The target was a globin from Sphingomonadales.

Target sequence: MADPRSALIQARLERYVAERGDPAAAVLDRFFARYPEARANFARHSPGNPEKLETEMVGNTLYYVMTWFDSPVEARIYFDTSVPQHRVALDVPPDWYRAFIEVTLDEIEAAVPAEGAAEAAAWAEVREALVGLVERNRFV

Starting binder: PPPITLVELLKELKAFARELIEAFEERLDELDDEVSEEEKEYMRTELYRKLGAYFKLAFEEYAKQ

Predicted structure:
């Protein structure tokens, strides 16, 4: 059975899209304002198609935000593979990976107030869980 | 045709992944005595990596719309 906290997460995302549309550009604006040096890294790894990389980063983050309560093993395996590979193969420090998760959640929070304590708690739980997955792989 | 939103795509990917993972787990249950728990975890890891690769293709198509 689907975890009811997943429905709260999805509802918040749906409200964001209804009010603001696709979050990808806003998330990337927040991320690059914080880490302007990351632009060169993104350009190097997606030459001639920056929108592809932008969409992949935001899409993957939101996929695991939506999936965490229903399939935490799926998220764990993804981050256990992705964080070390990004560090070694793509020169992406774990701090950028963590910040990208935080910035994505921050954009949604800033635009769409939580409807009640349960929704705020579910959002905080996902933030802690995904950040924890990055941190468990920081030195692997 | 009107473009799909990112959240609509994510809902479709999640539904697809749940169906695939459920079928896969049913198959692992059928193999219970024939495959070690370590082999099952390896097979899950491979499935989830392939799902991630498929998602990247789906996001690429989304970005083209």
């Amino acid at each position: 059975m689907a975890d009811p906290r997943s429905a709260l997460i999805q509802a918040r995302l749906e409200r964001y899209v209804a009010e603001r549309g696709d979050p990808a550009a806003a998330v990337l604006d927040r991320f690059f304002a914080r880490y302007p040096e990351a632009r060169a890294n993104f350009a190097r790894h997606s030459p001639g198609n920056p929108e592809k990389l932008e969409t992949e980063m935001v899409g993957n983050t939101l996929y695991y935000v939506m999936t965490w309560f229903d399939s935490p093993v799926e998220a764990r395996i993804y981050f256990d593979t992705s964080v070390p590979q990004h560090r070694v193969a793509l020169d992406v420090p774990p701090d950028w990976y963590r910040a990208f998760i935080e910035v994505t959640l921050d954009e949604i929070e800033a635009a769409v107030p939580a409807e009640g304590a349960a929704e705020a708690a579910a959002w905080a739980e996902v933030r802690e869980a995904l950040v924890g997955l990055v941190e468990r792989n920081r030195f692997v | 045709p009107p473009p799909i939103t990112l959240v609509e795509l994510l809902k479709e990917l999640k539904a697809f992944a749940r169906e695939l993972i459920e079928a896969f787990e049913e198959r692992l249950d059928e193999l219970d005595d024939e495959v070690s728990e370590e082999e099952k975890e390896y097979m899950r890891t491979e499935l989830y990596r392939k799902l991630g690769a498929y998602f990247k293709l789906a996001f690429e198509e989304y970005a083209k719309q």

All structures and binding outcomes described here were predicted by computation, not measured.

## Mutant 1

With binder Leu13 to Glu, Ala17 to Leu and Phe59 to Trp, predicted binding went down sharply. Leu13 had rested against target Tyr63, and Phe59 against target Thr55, Glu56, Gly59 and Asn60. The mutant could not be placed reliably, so a buried charge or an oversized ring was only a possible cause. The starting binder remained the working design.

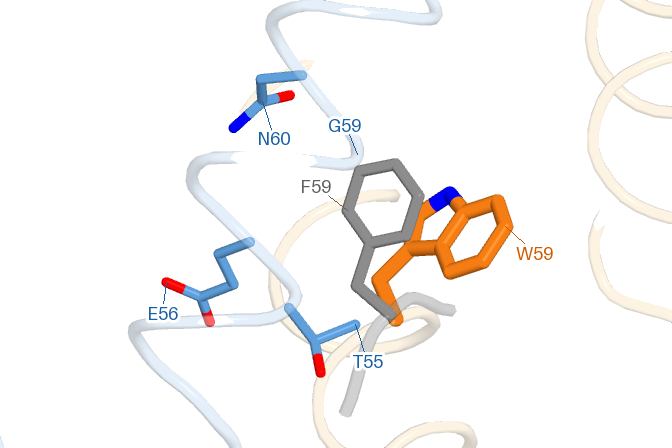
Phe59 to Trp, overlaid on the earlier pose near target Gly59 and Asn60, with the old side chain gray, the new one orange and target residues blue. The close-ups each come from a single predicted structure, whose polar contacts are dashed; a bond that most other predictions lack is treated as absent in the text.

## Mutant 2

Leu6 to Arg, Glu41 to Trp and Tyr62 to Asn, set against the working design, left the mutant at a large predicted disadvantage. No dependable complex emerged. The original side chains had respectively touched target Pro23, formed a salt bridge with target Arg76 and hydrogen-bonded to target Asp22, so three kinds of contact were at risk together.

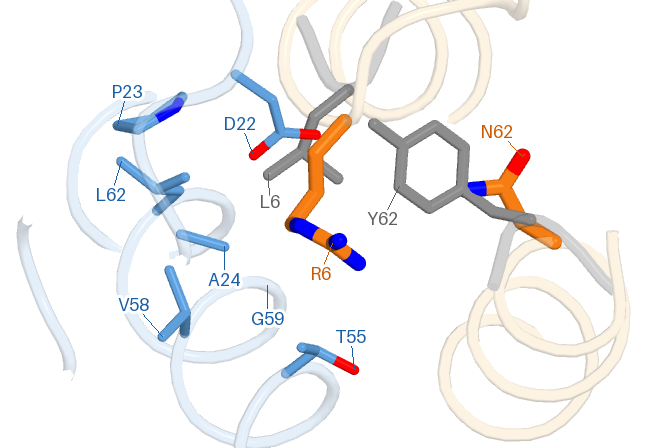
Leu6 to Arg and Tyr62 to Asn, near target Asp22, Pro23 and Thr55.

## Mutant 3

Lys11 to Tyr, Phe59 to Gln and Tyr62 to Ser probably made a much worse binder, as modelled. Its position on the target was uncertain. Tyrosine lacked the charge for Lys11's salt bridge to target Glu14, while the other substitutions stripped two broad aromatic surfaces from the binder's second helix.

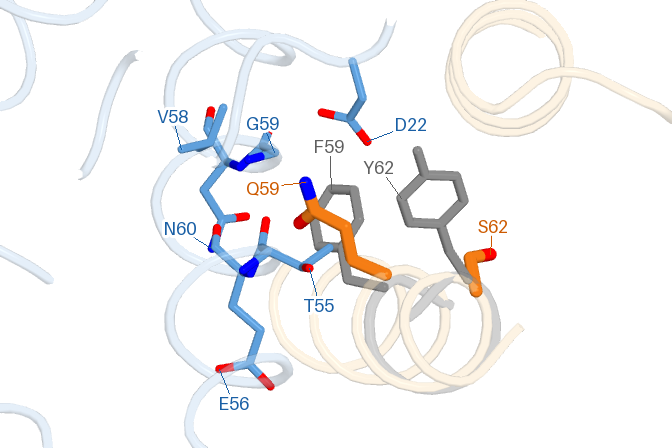
Phe59 to Gln and Tyr62 to Ser, overlaid on the earlier pose near target Asp22, Thr55 and Asn60.

## Mutant 4

Val7 to Lys, Leu10 to Ala and Glu41 to Gln greatly weakened predicted affinity. On the binder's first helix, Val7 had met target Leu13, Glu14 and Val17, and Leu10 had met target Leu62, Tyr63 and Met66. A charged lysine may have suited this largely nonpolar surface poorly, but there was no trustworthy structure to check.

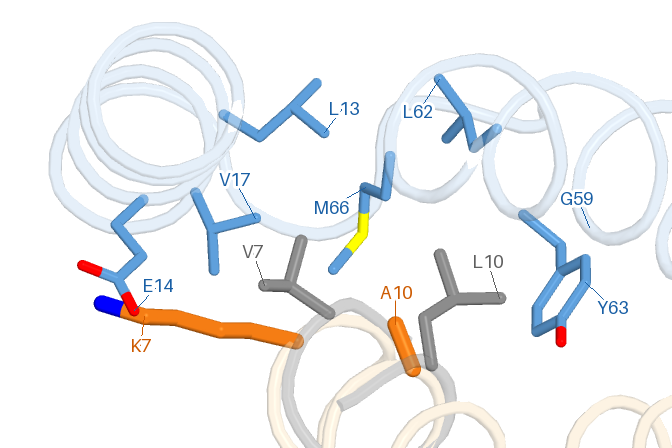
Leu10 to Ala and Val7 to Lys, overlaid on the earlier pose near target Val17, Leu62 and Met66.

## Mutant 5

After Lys14 to His and Phe55 to His, computed binding fell steeply, with no clear bound arrangement. Lys14 had hydrogen-bonded to the backbone of target Met66 and paired with target Asp70. Histidine, shorter and mostly neutral, would probably struggle to do both, although replacing Phe55 beside target Tyr63 could also have contributed.

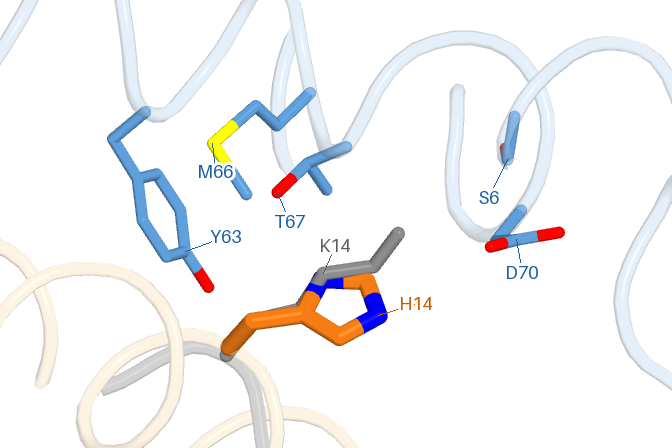
Lys14 to His, overlaid on the earlier pose near target Met66 and Asp70.

## Mutant 6

Comparing Arg49 to Tyr and Phe59 to Asn with the working design gave the latter a large predicted advantage. Binder position 49 only grazed target Thr81 either way. Asn59 hydrogen-bonded to target Asn60 but no longer reached target Thr55, and binder Arg18 gained a salt bridge to target Asp70. The new polar contacts apparently could not replace a flat ring lying over target Gly59, where the absence of a side chain left room for one.

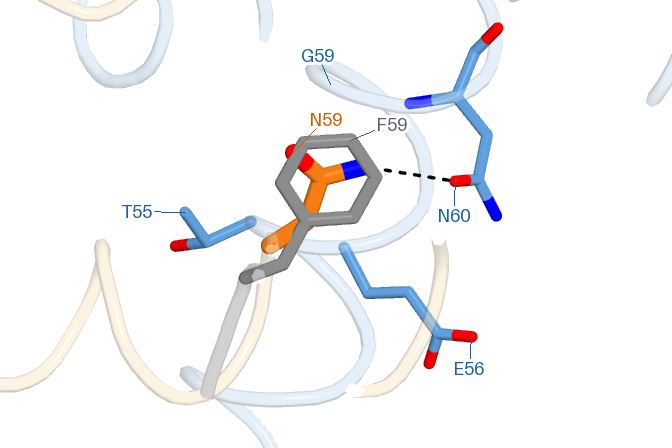
Phe59 to Asn, near target Glu56, Gly59 and Asn60.

## Mutant 7

Thr5 to Val, Lys11 to Leu and Ala63 to Tyr gave what was expected to be a much poorer binder. Val5 scarcely reached target Val17, and Leu11 traded the salt bridge to target Glu14 for contact with target Met66. Tyr63 hydrogen-bonded to target Asp22, but binder Phe59 and Tyr62 both came off target Thr55, suggesting that the added ring crowded its neighbours.

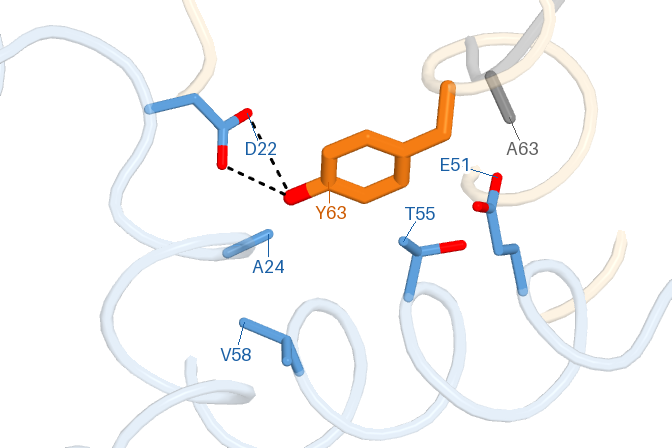
Ala63 to Tyr, near target Asp22, Ala24 and Thr55.

## Mutant 8

Leu6 to Asn and Phe59 to Gln severely weakened modelled affinity and left the binder's placement unresolved. Polar amides replaced the nonpolar groups that had covered target Pro23 and Gly59. Because amides are costly to remove from water, either could have discouraged binding.

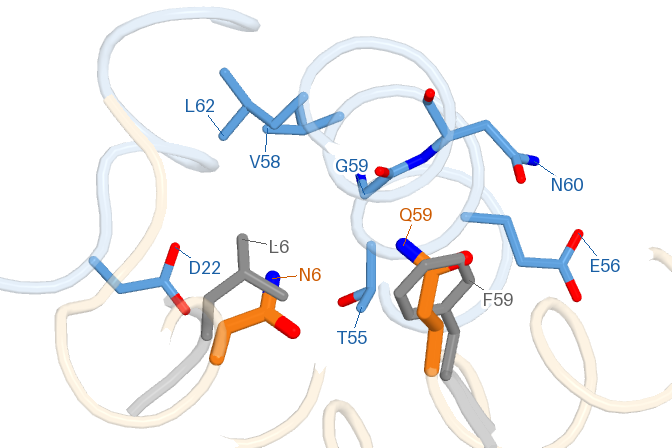
Phe59 to Gln and Leu6 to Asn, overlaid on the earlier pose near target Asp22, Gly59 and Leu62.

## Mutant 9

With Leu13 to Gln and Lys14 to Arg, predicted binding dropped heavily, and no convincing complex formed. Glutamine made the contact with target Tyr63 more polar. Arginine kept the positive charge for target Asp70, but its broader tip may not have fitted where lysine's did.

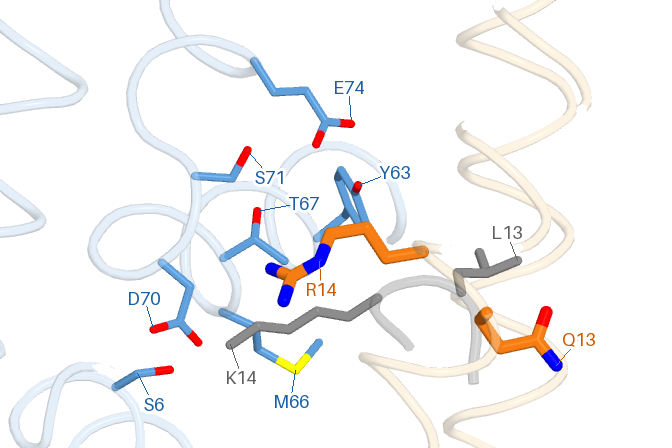
Lys14 to Arg and Leu13 to Gln, near target Tyr63, Met66 and Asp70.

## Mutant 10

Val7 to Ser, Lys11 to Thr and Phe59 to Arg fell far behind the working design in computed binding. The bound geometry was unreliable. Plausible costs included less nonpolar surface against target Val17, no charge to pair with target Glu14, and no aromatic ring over target Gly59.

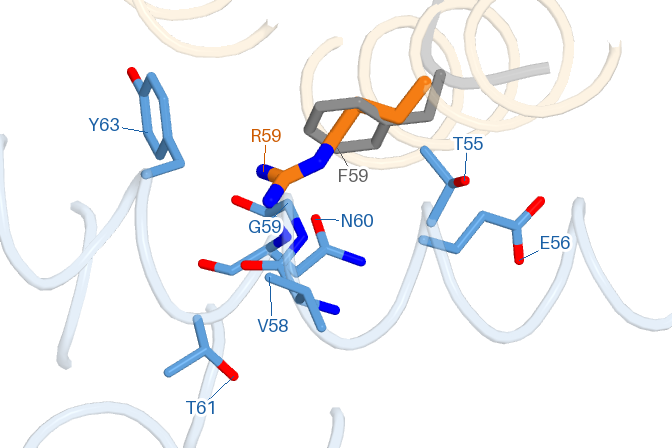
Phe59 to Arg, overlaid on the earlier pose near target Glu56, Gly59 and Asn60.

## Mutant 11

Phe55 to Asn and Lys64 to Glu probably made a better binder, according to the prediction, and both entered the working design. Asn55 still touched target Tyr63. Lys64 had made no lasting contact, whereas Glu64 formed a salt bridge with target Lys52. Binder Lys56 also gained one with target Glu56, while binder Thr5 left target Val17 and binder Phe59 left target Thr55. Better charge matching was a likely explanation, though neither substitution was tested alone.

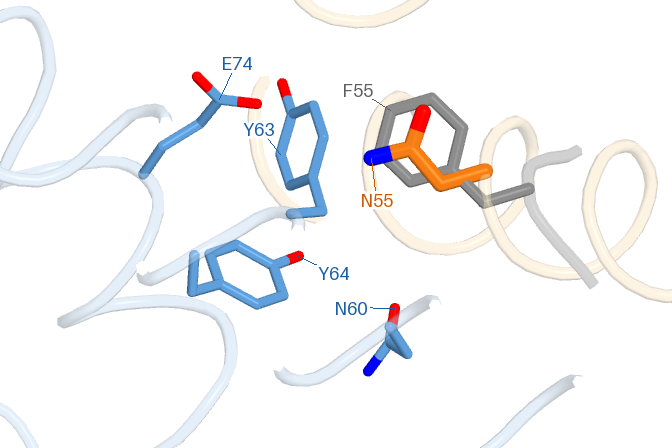
Phe55 to Asn, near target Asn60, Tyr63 and Tyr64.

## Mutant 12

Val7 to Ile and Met43 to Ile left predicted affinity about as it was, and neither was kept. Ile7 met the same target residues as valine, suggesting room for an extra carbon, while binder position 43 stayed off the interface. Binder Lys14 lost its hydrogen bond to target Met66, and binder Lys56 its salt bridge, without an evident net cost.

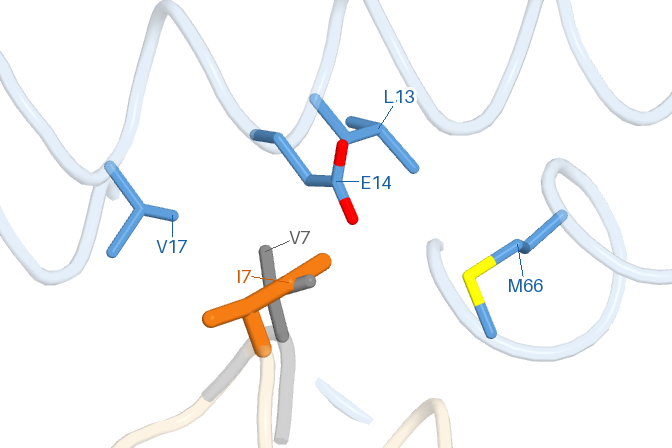
Val7 to Ile, near target Leu13, Glu14 and Val17.

## Mutant 13

Following Lys11 to Ala and Glu60 to Gln, modelled binding went far down, and the binder had no well-defined position. Glutamine might have eased repulsion from target Glu56, though it also removed a negative charge beside target Lys52. Alanine could not pair with target Glu14, a likely cost given the earlier Lys11 mutants.

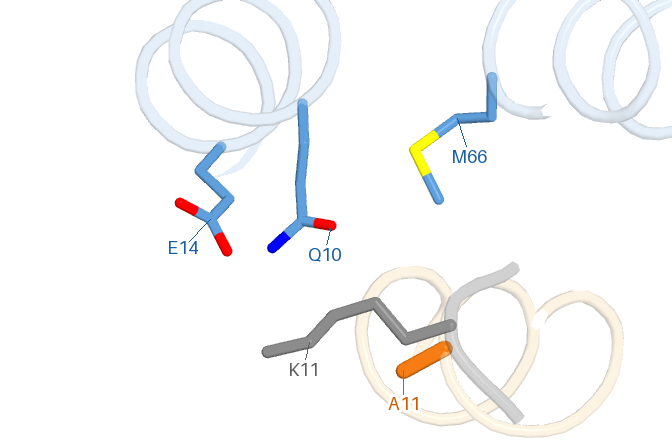
Lys11 to Ala, overlaid on the earlier pose near target Gln10, Glu14 and Met66.

## Mutant 14

Val7 to Ile, Asp29 to Glu and Tyr48 to Phe roughly tied with the working design in predicted binding and were not carried forward. Ile7 again kept valine's partners, and binder position 29 had no stable contact. Phe48 lay against target Val73, Glu74 and Ile77 just as tyrosine had, so the hydroxyl appeared dispensable.

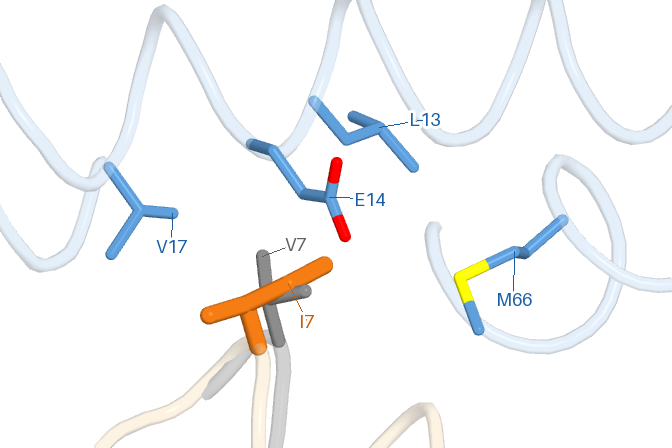
Val7 to Ile, beside target Leu13, Val17 and Met66.

## Mutant 15

Ile21 to Arg, Leu28 to Phe and Tyr62 to Trp were predicted to make a worse binder. Arg21 gained a hydrogen bond to target Ser71, and Phe28 had no persistent partner. Trp62 stayed against target Asp22 and Thr55 but lost tyrosine's hydrogen bond to Asp22, which instead bonded to the backbone of binder Leu6. These mixed changes did not clearly explain the decline.

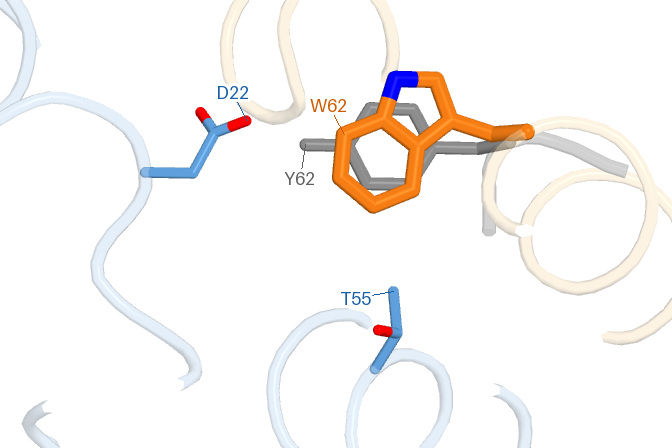
Tyr62 to Trp, near target Asp22 and Thr55.

## Mutant 16

Leu6 to Phe and Lys11 to Glu sharply reduced expected affinity, leaving no credible bound structure. The charge reversal would probably have turned attraction to target Glu14 into repulsion, and the rigid ring may have been too bulky near target Pro23.

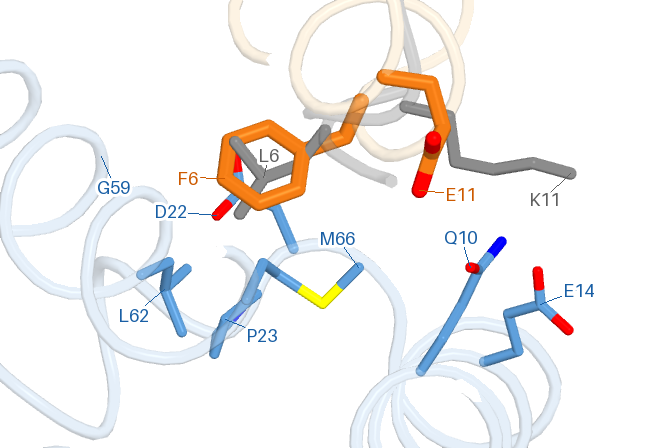
Leu6 to Phe and Lys11 to Glu, near target Glu14, Pro23 and Leu62.

## Mutant 17

With Leu10 to Ala, Tyr48 to Phe and Tyr62 to Trp, predicted binding went up, and all three were kept. Ala10 retained target Leu62 and Tyr63 but gave up Met66. Phe48 kept tyrosine's partners, and Trp62 held only target Thr55.

Neighbouring contacts rearranged. Binder Thr5 reached target Asp22, and binder Val7 left target Leu13 and Glu14. Binder Leu6 exchanged target Pro23 for Thr55 and made a backbone hydrogen bond to target Asp22. The smaller alanine may have let the first helix settle differently, but its effect was not isolated. Each substitution had already appeared in a tied or weaker mutant, so its companions evidently mattered.

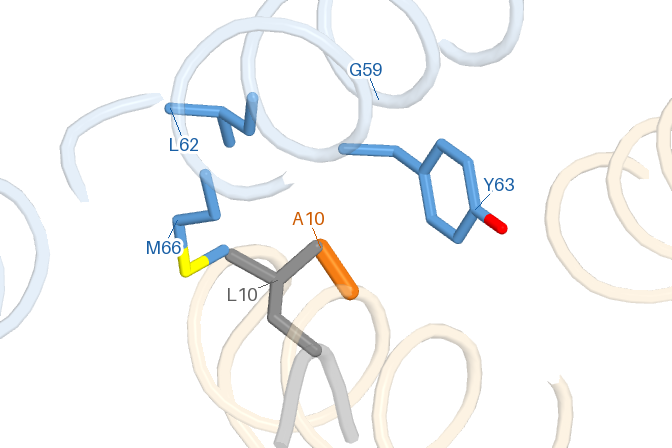
Leu10 to Ala, near target Leu62, Tyr63 and Met66.

## What the predictions favored

Mutant 17 was the best design, with far better predicted binding than the start. It carried Leu10 to Ala, Tyr48 to Phe, Phe55 to Asn, Tyr62 to Trp and Lys64 to Glu.

Final binder: PPPITLVELAKELKAFARELIEAFEERLDELDDEVSEEEKEYMRTELFRKLGAYNKLAFEEWAEQ

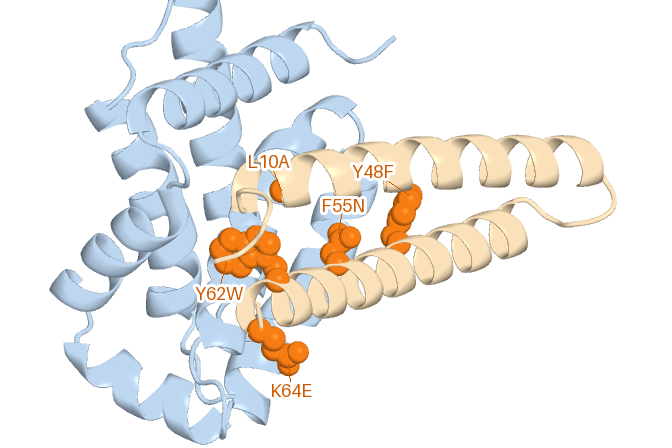
The final complex, with the target pale blue, the binder pale orange and the substituted side chains as orange spheres.

Every mutant combined substitutions, so preferences at single positions remained inferences. On the binder's first helix, the predictions favored nonpolar side chains of modest size: Leu6, Val7 (with Ile tolerated) and Leu13, plus Ala10 in the final combination. Together these covered the target surface around Val17, Pro23, Leu62 and Tyr63. On the second helix, they favored Phe59 over target Gly59 and Asn60, an aromatic ring at 48 against target Val73 and Ile77, and another at 62 against target Thr55. Binder position 55 did not need a ring.

Around this packing, the predictions favored complementary charges: binder Lys11 with target Glu14, binder Lys14 with target Asp70, binder Lys56 with target Glu56, and binder Glu64 with target Lys52. They argued against polar residues at binder positions 6, 7 and 13, and against replacing binder Leu6, Lys11, Lys14 or Phe59, since every mutant that did so was predicted to bind far more weakly.